# Mutating a minibinder against a Streptomyces AcrR-family regulator

The binder covers a mostly helical surface of an AcrR-family DNA-binding transcriptional regulator from Streptomyces. Leucine, methionine, isoleucine and alanine form a hydrophobic patch there, bordered by polar and charged side chains. The 78-residue binder meets it with its second and third helices and a loop. All structures and outcomes here are computed predictions, not assay results.

Target sequence: MGRDITGPGVRESRRLRTRHELLHYGLALFEDQGYGGTTIGDIARRAGVSERTFFRYFASKEELVLQPLQELTELFLAEAERRPAHEPPLTALHEAGRRVMERAAEGPLETLLASLRLICAEPELRAAQLVRHAEGHQRLATVLARRERTGPGDLRPGLLVGAYAMASILATQSWNRHSDGSLAALLRCTDDHLRQMPAALAGHWAG

Starting binder: MTKEELLEAIKEFLEFLKEVVKELEEEGNDEYEVIVEYLILQVKDLYEKAEKASEEDVENVEEALEFLKRQYDAVLGN

Each round mutates the running best, initially the starting binder, and is compared with it. Residues belong to the binder unless identified as the target's.

## Round 1: V61I and N78Q

Val61 in helix 3 grazes target Leu155, and the terminal Asn78 grazes target Trp205. Do V61I and N78Q improve binding?

Result: No; predicted binding is about the same, and neither is kept. Ile61 remains a marginal contact despite its extra carbon, and Gln78 finds no lasting partner.

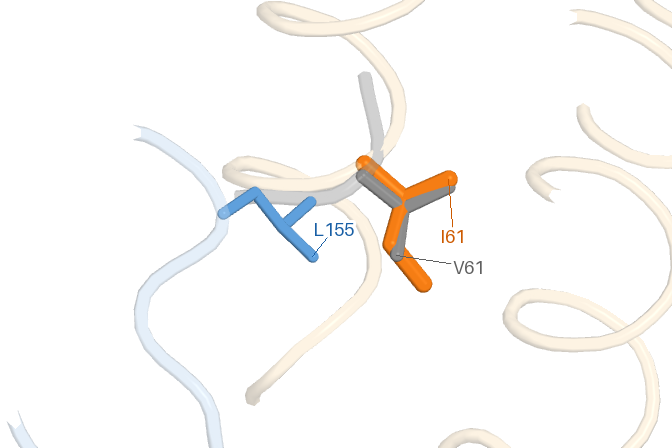
V61I beside target Leu155, with the old side chain gray, the new one orange and target residues blue. Throughout, dashed lines are the polar contacts of just the one model drawn; some don't hold up in repeat predictions, and the text doesn't count them.

## Round 2: E37Y and Q42T

In helix 2, Glu37 brushes target Leu130, while Gln42 rests against target His137 and Gly162. What is the call on E37Y with Q42T: keep, cut or indifferent?

Result: Cut; predicted binding is far worse. The binder cannot be placed reliably, so contacts offer no explanation. Short, branched threonine may fit poorly, or tyrosine may crowd the interface.

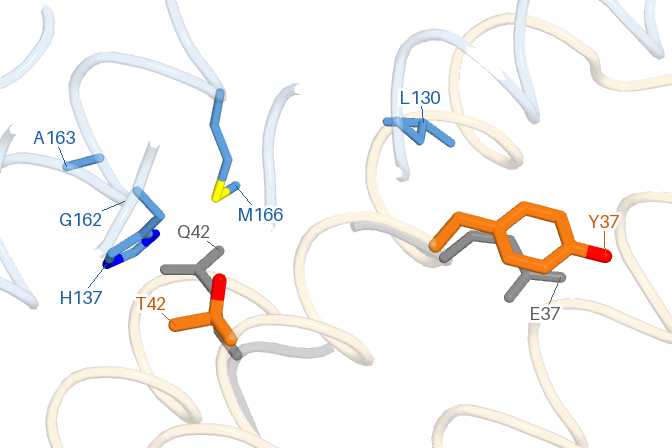
Q42T and E37Y with target Leu130, His137, Gly162 and Met166.

## Round 3: V20A and E37Q

Val20 in helix 1 makes no consistent target contact, and Glu37 skims target Leu130. What is the effect of V20A with E37Q?

Result: Neutral, by prediction; neither is kept. Ala20 stays out of contact, while uncharged Gln37 settles against target Leu130 without evident benefit.

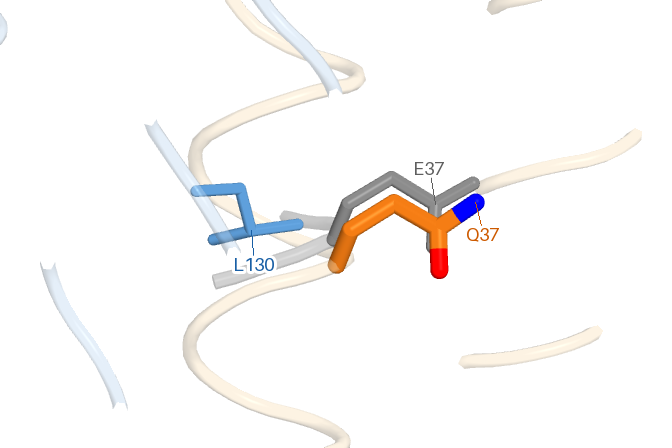
E37Q beside target Leu130.

## Round 4: N60D

Asn60 in helix 3 lightly touches the target loop at Gly153 and Leu155. Is complex formation favoured or disfavoured by N60D?

Result: Neither; modelled formation is essentially unaffected, and Asn60 stays. The similarly sized aspartate only grazes target Leu155, and its charge apparently finds no use.

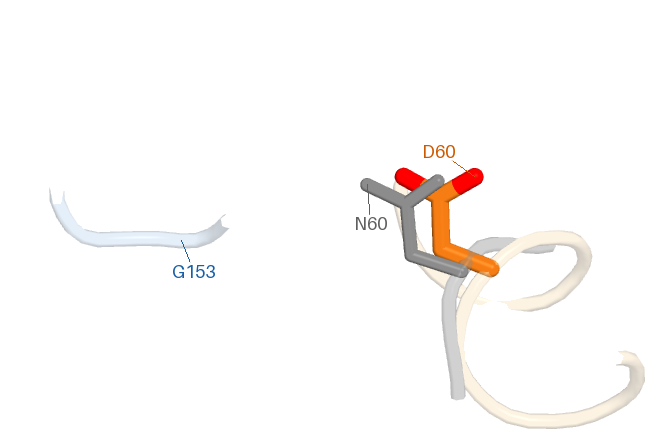
N60D beside target Gly153.

## Round 5: L41W and V61Y

Leu41 in helix 2 lies against target Leu130, and Val61 just reaches target Leu155. What would you expect from L41W with V61Y?

Result: Expect stronger binding, probably; this becomes the running best. Trp41 trades target Leu130 for target Ala134, His137 and Gln138, while Glu37 now packs against that leucine. Tyr61 rests on target Leu155. Both aromatic side chains plausibly cover surface that the smaller ones could not, but neither can be credited alone.

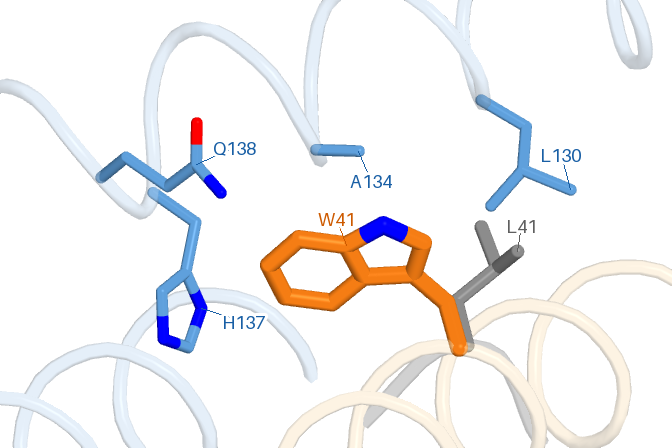
L41W with target Leu130, Ala134, His137 and Gln138.

## Round 6: N60Q

Asn60 now brushes only target Leu155. Does N60Q compromise recognition?

Result: No, predicted recognition improves, and Gln60 joins the running best. It hydrogen-bonds to the backbone of target Gly153 and Leu155 and packs against the latter. Phe67 also gains contact with target Pro198. The extra methylene probably brings the amide within reach of the loop, though those bonds need not explain the whole gain.

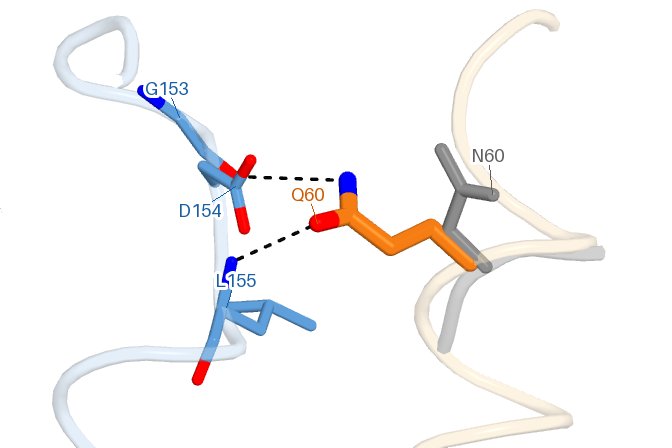
N60Q with target Gly153, Asp154 and Leu155.

## Round 7: V34P and I35A

Early in helix 2, Val34 currently touches target Leu130, and Ile35 covers target Met166, Ile169 and Leu170. Do V34P and I35A improve binding?

Result: Yes, a predicted improvement; both are carried forward. Pro34 meets target Arg126 and Gln173, while Ala35 retains target Met166 and Leu170. In the preceding loop, Asp30 switches its salt bridge from target Arg126 to target Arg177 and gains a backbone hydrogen bond to target Gln173. Glu31 adds a hydrogen bond to target His178. Proline often suits a helix's first turn, and together with the smaller alanine it may let the loop seat better.

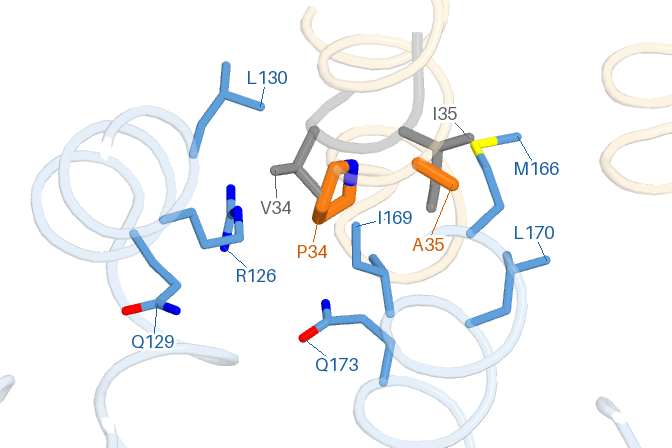
V34P and I35A with target Arg126, Leu130, Met166, Ile169, Leu170 and Gln173.

## Round 8: L39E

Leu39, within helix 2, leans on target Met166. Keep, cut or indifferent on L39E?

Result: Indifferent; predicted binding is flat, so Leu39 stays. Glu39 preserves the contact, presumably through its methylenes. Gln71 exchanges packing against target Ala163 for a hydrogen bond to its backbone.

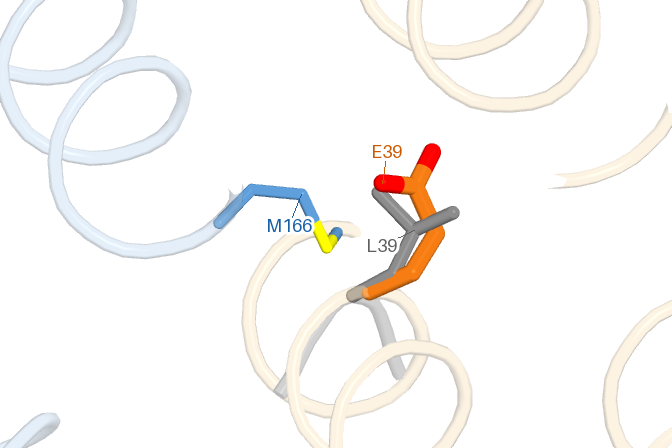
L39E beside target Met166.

## Round 9: N78D

The terminal Asn78 now has no stable target contact. What does N78D do to binding?

Result: Neutral is the prediction, and Asn78 stays. Aspartate is equally unengaged, probably leaving its charge in solvent.

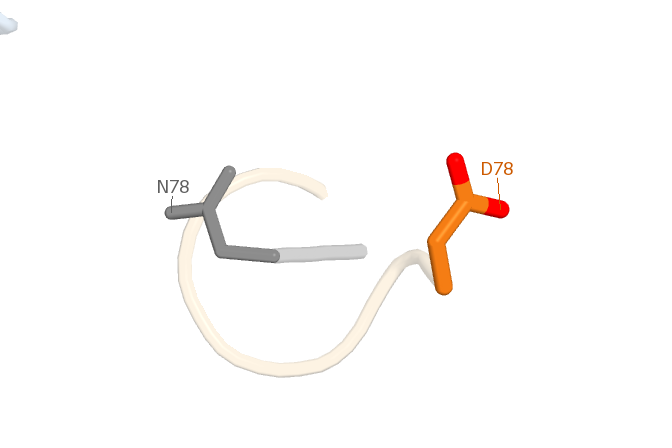
N78D, with the old binder laid onto the new pose and no target residue near enough to draw.

## Round 10: Q60Y and V75S

Gln60 bonds to the backbone of target Gly153 and Leu155, and Val75, late in helix 3, contacts target Leu170. Do Q60Y and V75S favour or disfavour the complex?

Result: Neither, as modelled; the running best stands. Tyr60 keeps the packing and backbone bond with target Leu155 and hydrogen-bonds to target Asp154. Ser75 only skims target Met166 and Leu170. The changes may each be harmless, or may cancel.

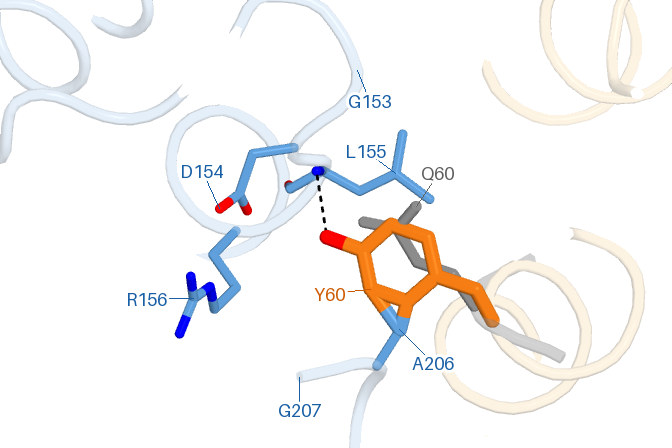
Q60Y with target Gly153, Asp154, Leu155 and Arg156.

## Round 11: L39P

Leu39 still sits against target Met166 from within helix 2. What would you expect from L39P?

Result: Expect much weaker binding, most likely; Leu39 stays. Pro39 touches target Met166 and Val75 gains that contact, but Ala35 and Tyr38 lose it. Asp30 loses its bond to target Gln173. Since glutamate is tolerated here, the likely cause is backbone distortion: proline lacks the amide hydrogen needed inside a helix.

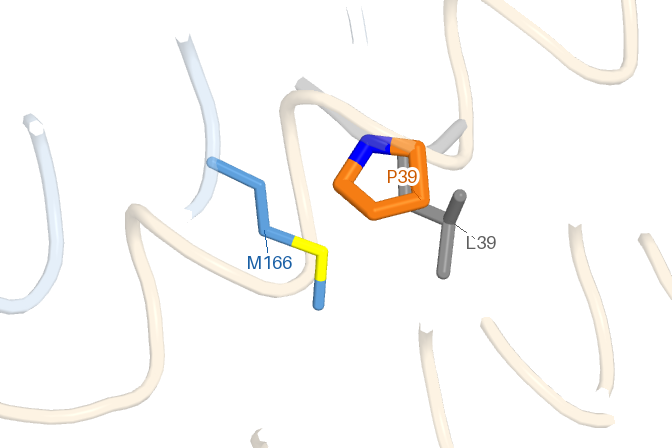
L39P beside target Met166.

## Round 12: L46V and L68Y

Leu46 in helix 2 grazes target Leu155, and Leu68 in helix 3 rests on target Leu159. Do L46V and L68Y compromise recognition?

Result: No, predicted recognition is about unchanged; neither is kept. Val46 falls out of contact, while Tyr68 still meets target Leu159, its ring apparently standing in for leucine.

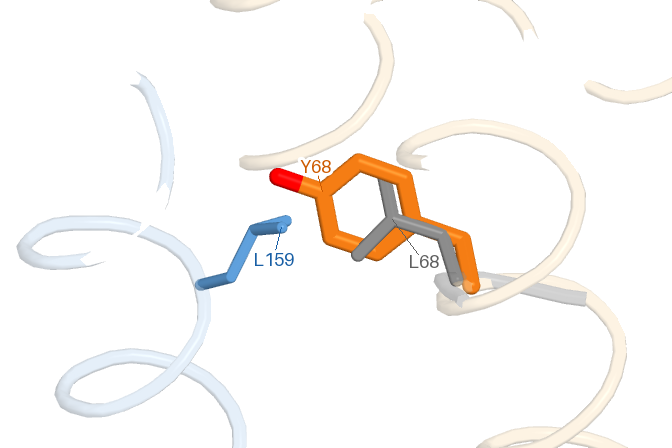
L68Y beside target Leu159.

## Round 13: Y38E and W41T

Tyr38 in helix 2 nestles among target Leu130, His133, Gly162, Ala165, Met166 and Ile169 and hydrogen-bonds to target His137. Trp41 covers target Ala134, His137 and Gln138. Do Y38E and W41T improve binding?

Result: No, a large predicted regression; both are discarded. Neither new residue holds a target contact, and Asp30, Pro34 and Ala35 lose contacts too. Placing a charge against a largely hydrophobic patch, removing tryptophan's broad surface, or both could be responsible.

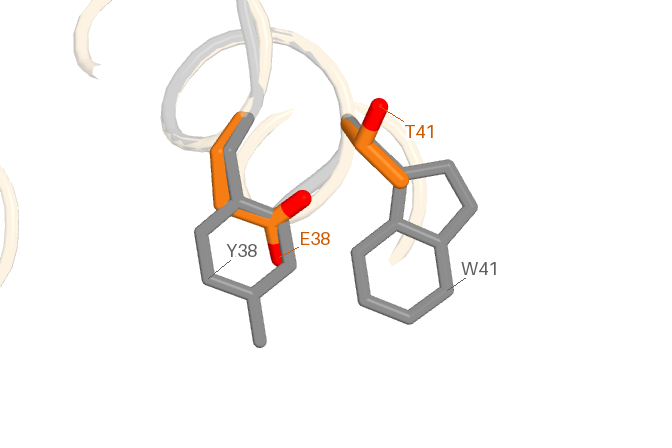
Y38E and W41T, with the old binder laid onto the new pose and no target residue near enough to draw.

## Round 14: L46F and A64L

Leu46 lightly touches target Leu155, and Ala64 in helix 3 sits against target Leu159. Keep, cut or indifferent on L46F with A64L?

Result: Cut; predicted binding worsens. Phe46, Leu64 and Lys49 all press on target Leu155, and Leu64 retains target Leu159. Gln71 gains a bond to the backbone of target Ala163, but Gln60 loses its hold on the target loop. The added bulk may overcrowd this corner.

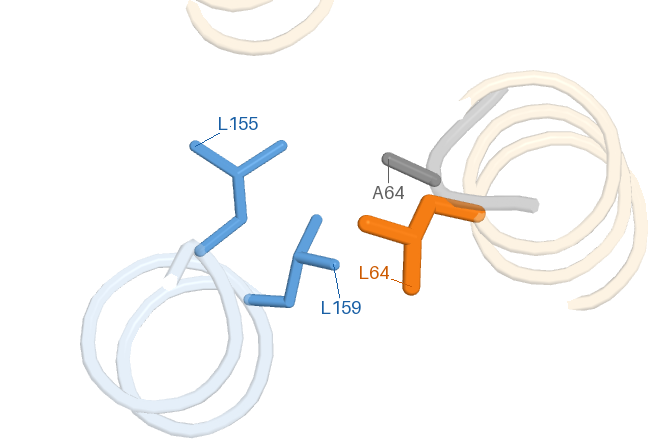
A64L with target Leu155 and Leu159.

## Round 15: D30N and E37K

Asp30 forms a salt bridge with target Arg177 and a backbone hydrogen bond to target Gln173, while Glu37 now only brushes target Leu130. What is the effect of D30N with E37K?

Result: Neutral, as computed; neither is kept. Asn30 instead packs against and hydrogen-bonds to target Arg126, Lys37 rests on target Leu130, and Pro34 gains target Ile169. These contacts may offset the lost salt bridge.

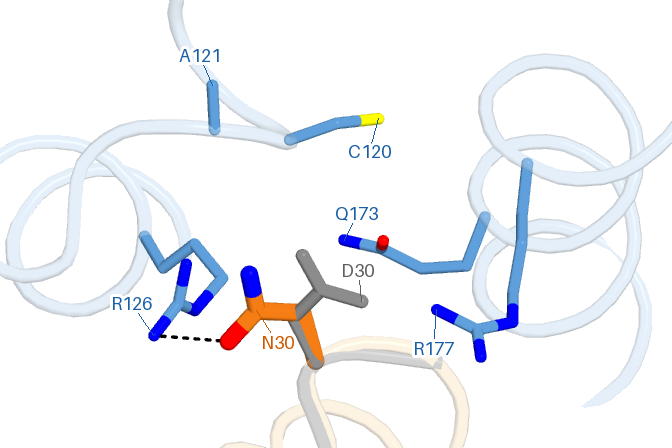
D30N with target Arg126, Gln173 and Arg177.

## Round 16: Y38S and Q60A

Tyr38 spans the patch around target Met166 and bonds to target His137, while Gln60 holds the backbone of target Gly153 and Leu155. Do Y38S and Q60A favour or disfavour the complex?

Result: Neither; predicted formation is about the same, and the running best stands. Ser38 merely grazes target Leu130, Met166 and Ile169, and Ala60 grazes target Leu155. Asp30 loses its bond to target Gln173. Gln42 gains a hydrogen bond to the backbone of target Gly162, and Val75 reaches target Met166, but these gains hardly explain why so much lost contact is tolerated.

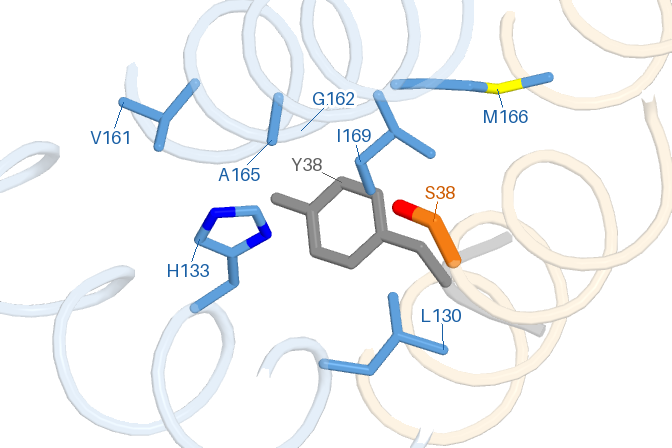
Y38S with target Leu130, His133, Gly162, Met166 and Ile169.

## The final design

The overall best is the round 7 design, carrying V34P, I35A, L41W, N60Q and V61Y. It is predicted to bind far better than the start, with a confidently modelled interface.

Final binder: MTKEELLEAIKEFLEFLKEVVKELEEEGNDEYEPAVEYLIWQVKDLYEKAEKASEEDVEQYEEALEFLKRQYDAVLGN

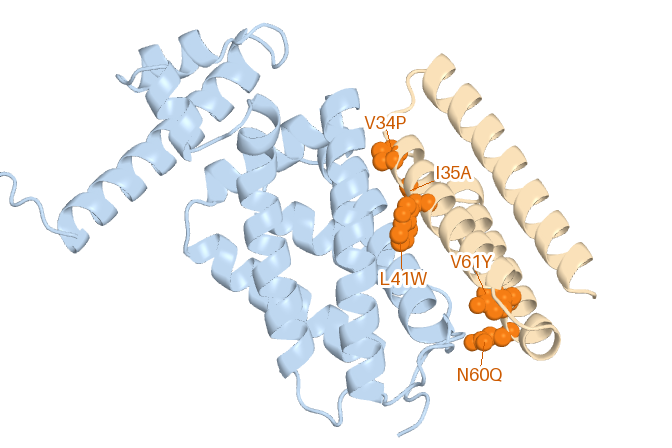
The final complex, with the target pale blue, the binder pale orange and side chains that differ from the start as orange spheres.

## What this target wants

The predictions favour hydrophobic coverage of the central patch: Ala35, Tyr38 and Leu39 around target Met166, and Ala64, Phe67 and Leu68 around target Leu159. They favour aromatics at binder positions 41 and 61, and proline with alanine at 34 and 35, each supported only as a pair. At the edges, Asp30 and Glu31 pair with target Arg177, Glu33 pairs with target Arg126, and glutamine outperforms asparagine at 60.

A well-connected residue is not necessarily indispensable, since Tyr38 and Gln60 can shrink together to serine and alanine with little predicted change, and Asp30 is replaceable alongside E37K. The predictions disfavour proline at 39, added bulk at 46 and 64 together, E37Y with Q42T, and Y38E with W41T.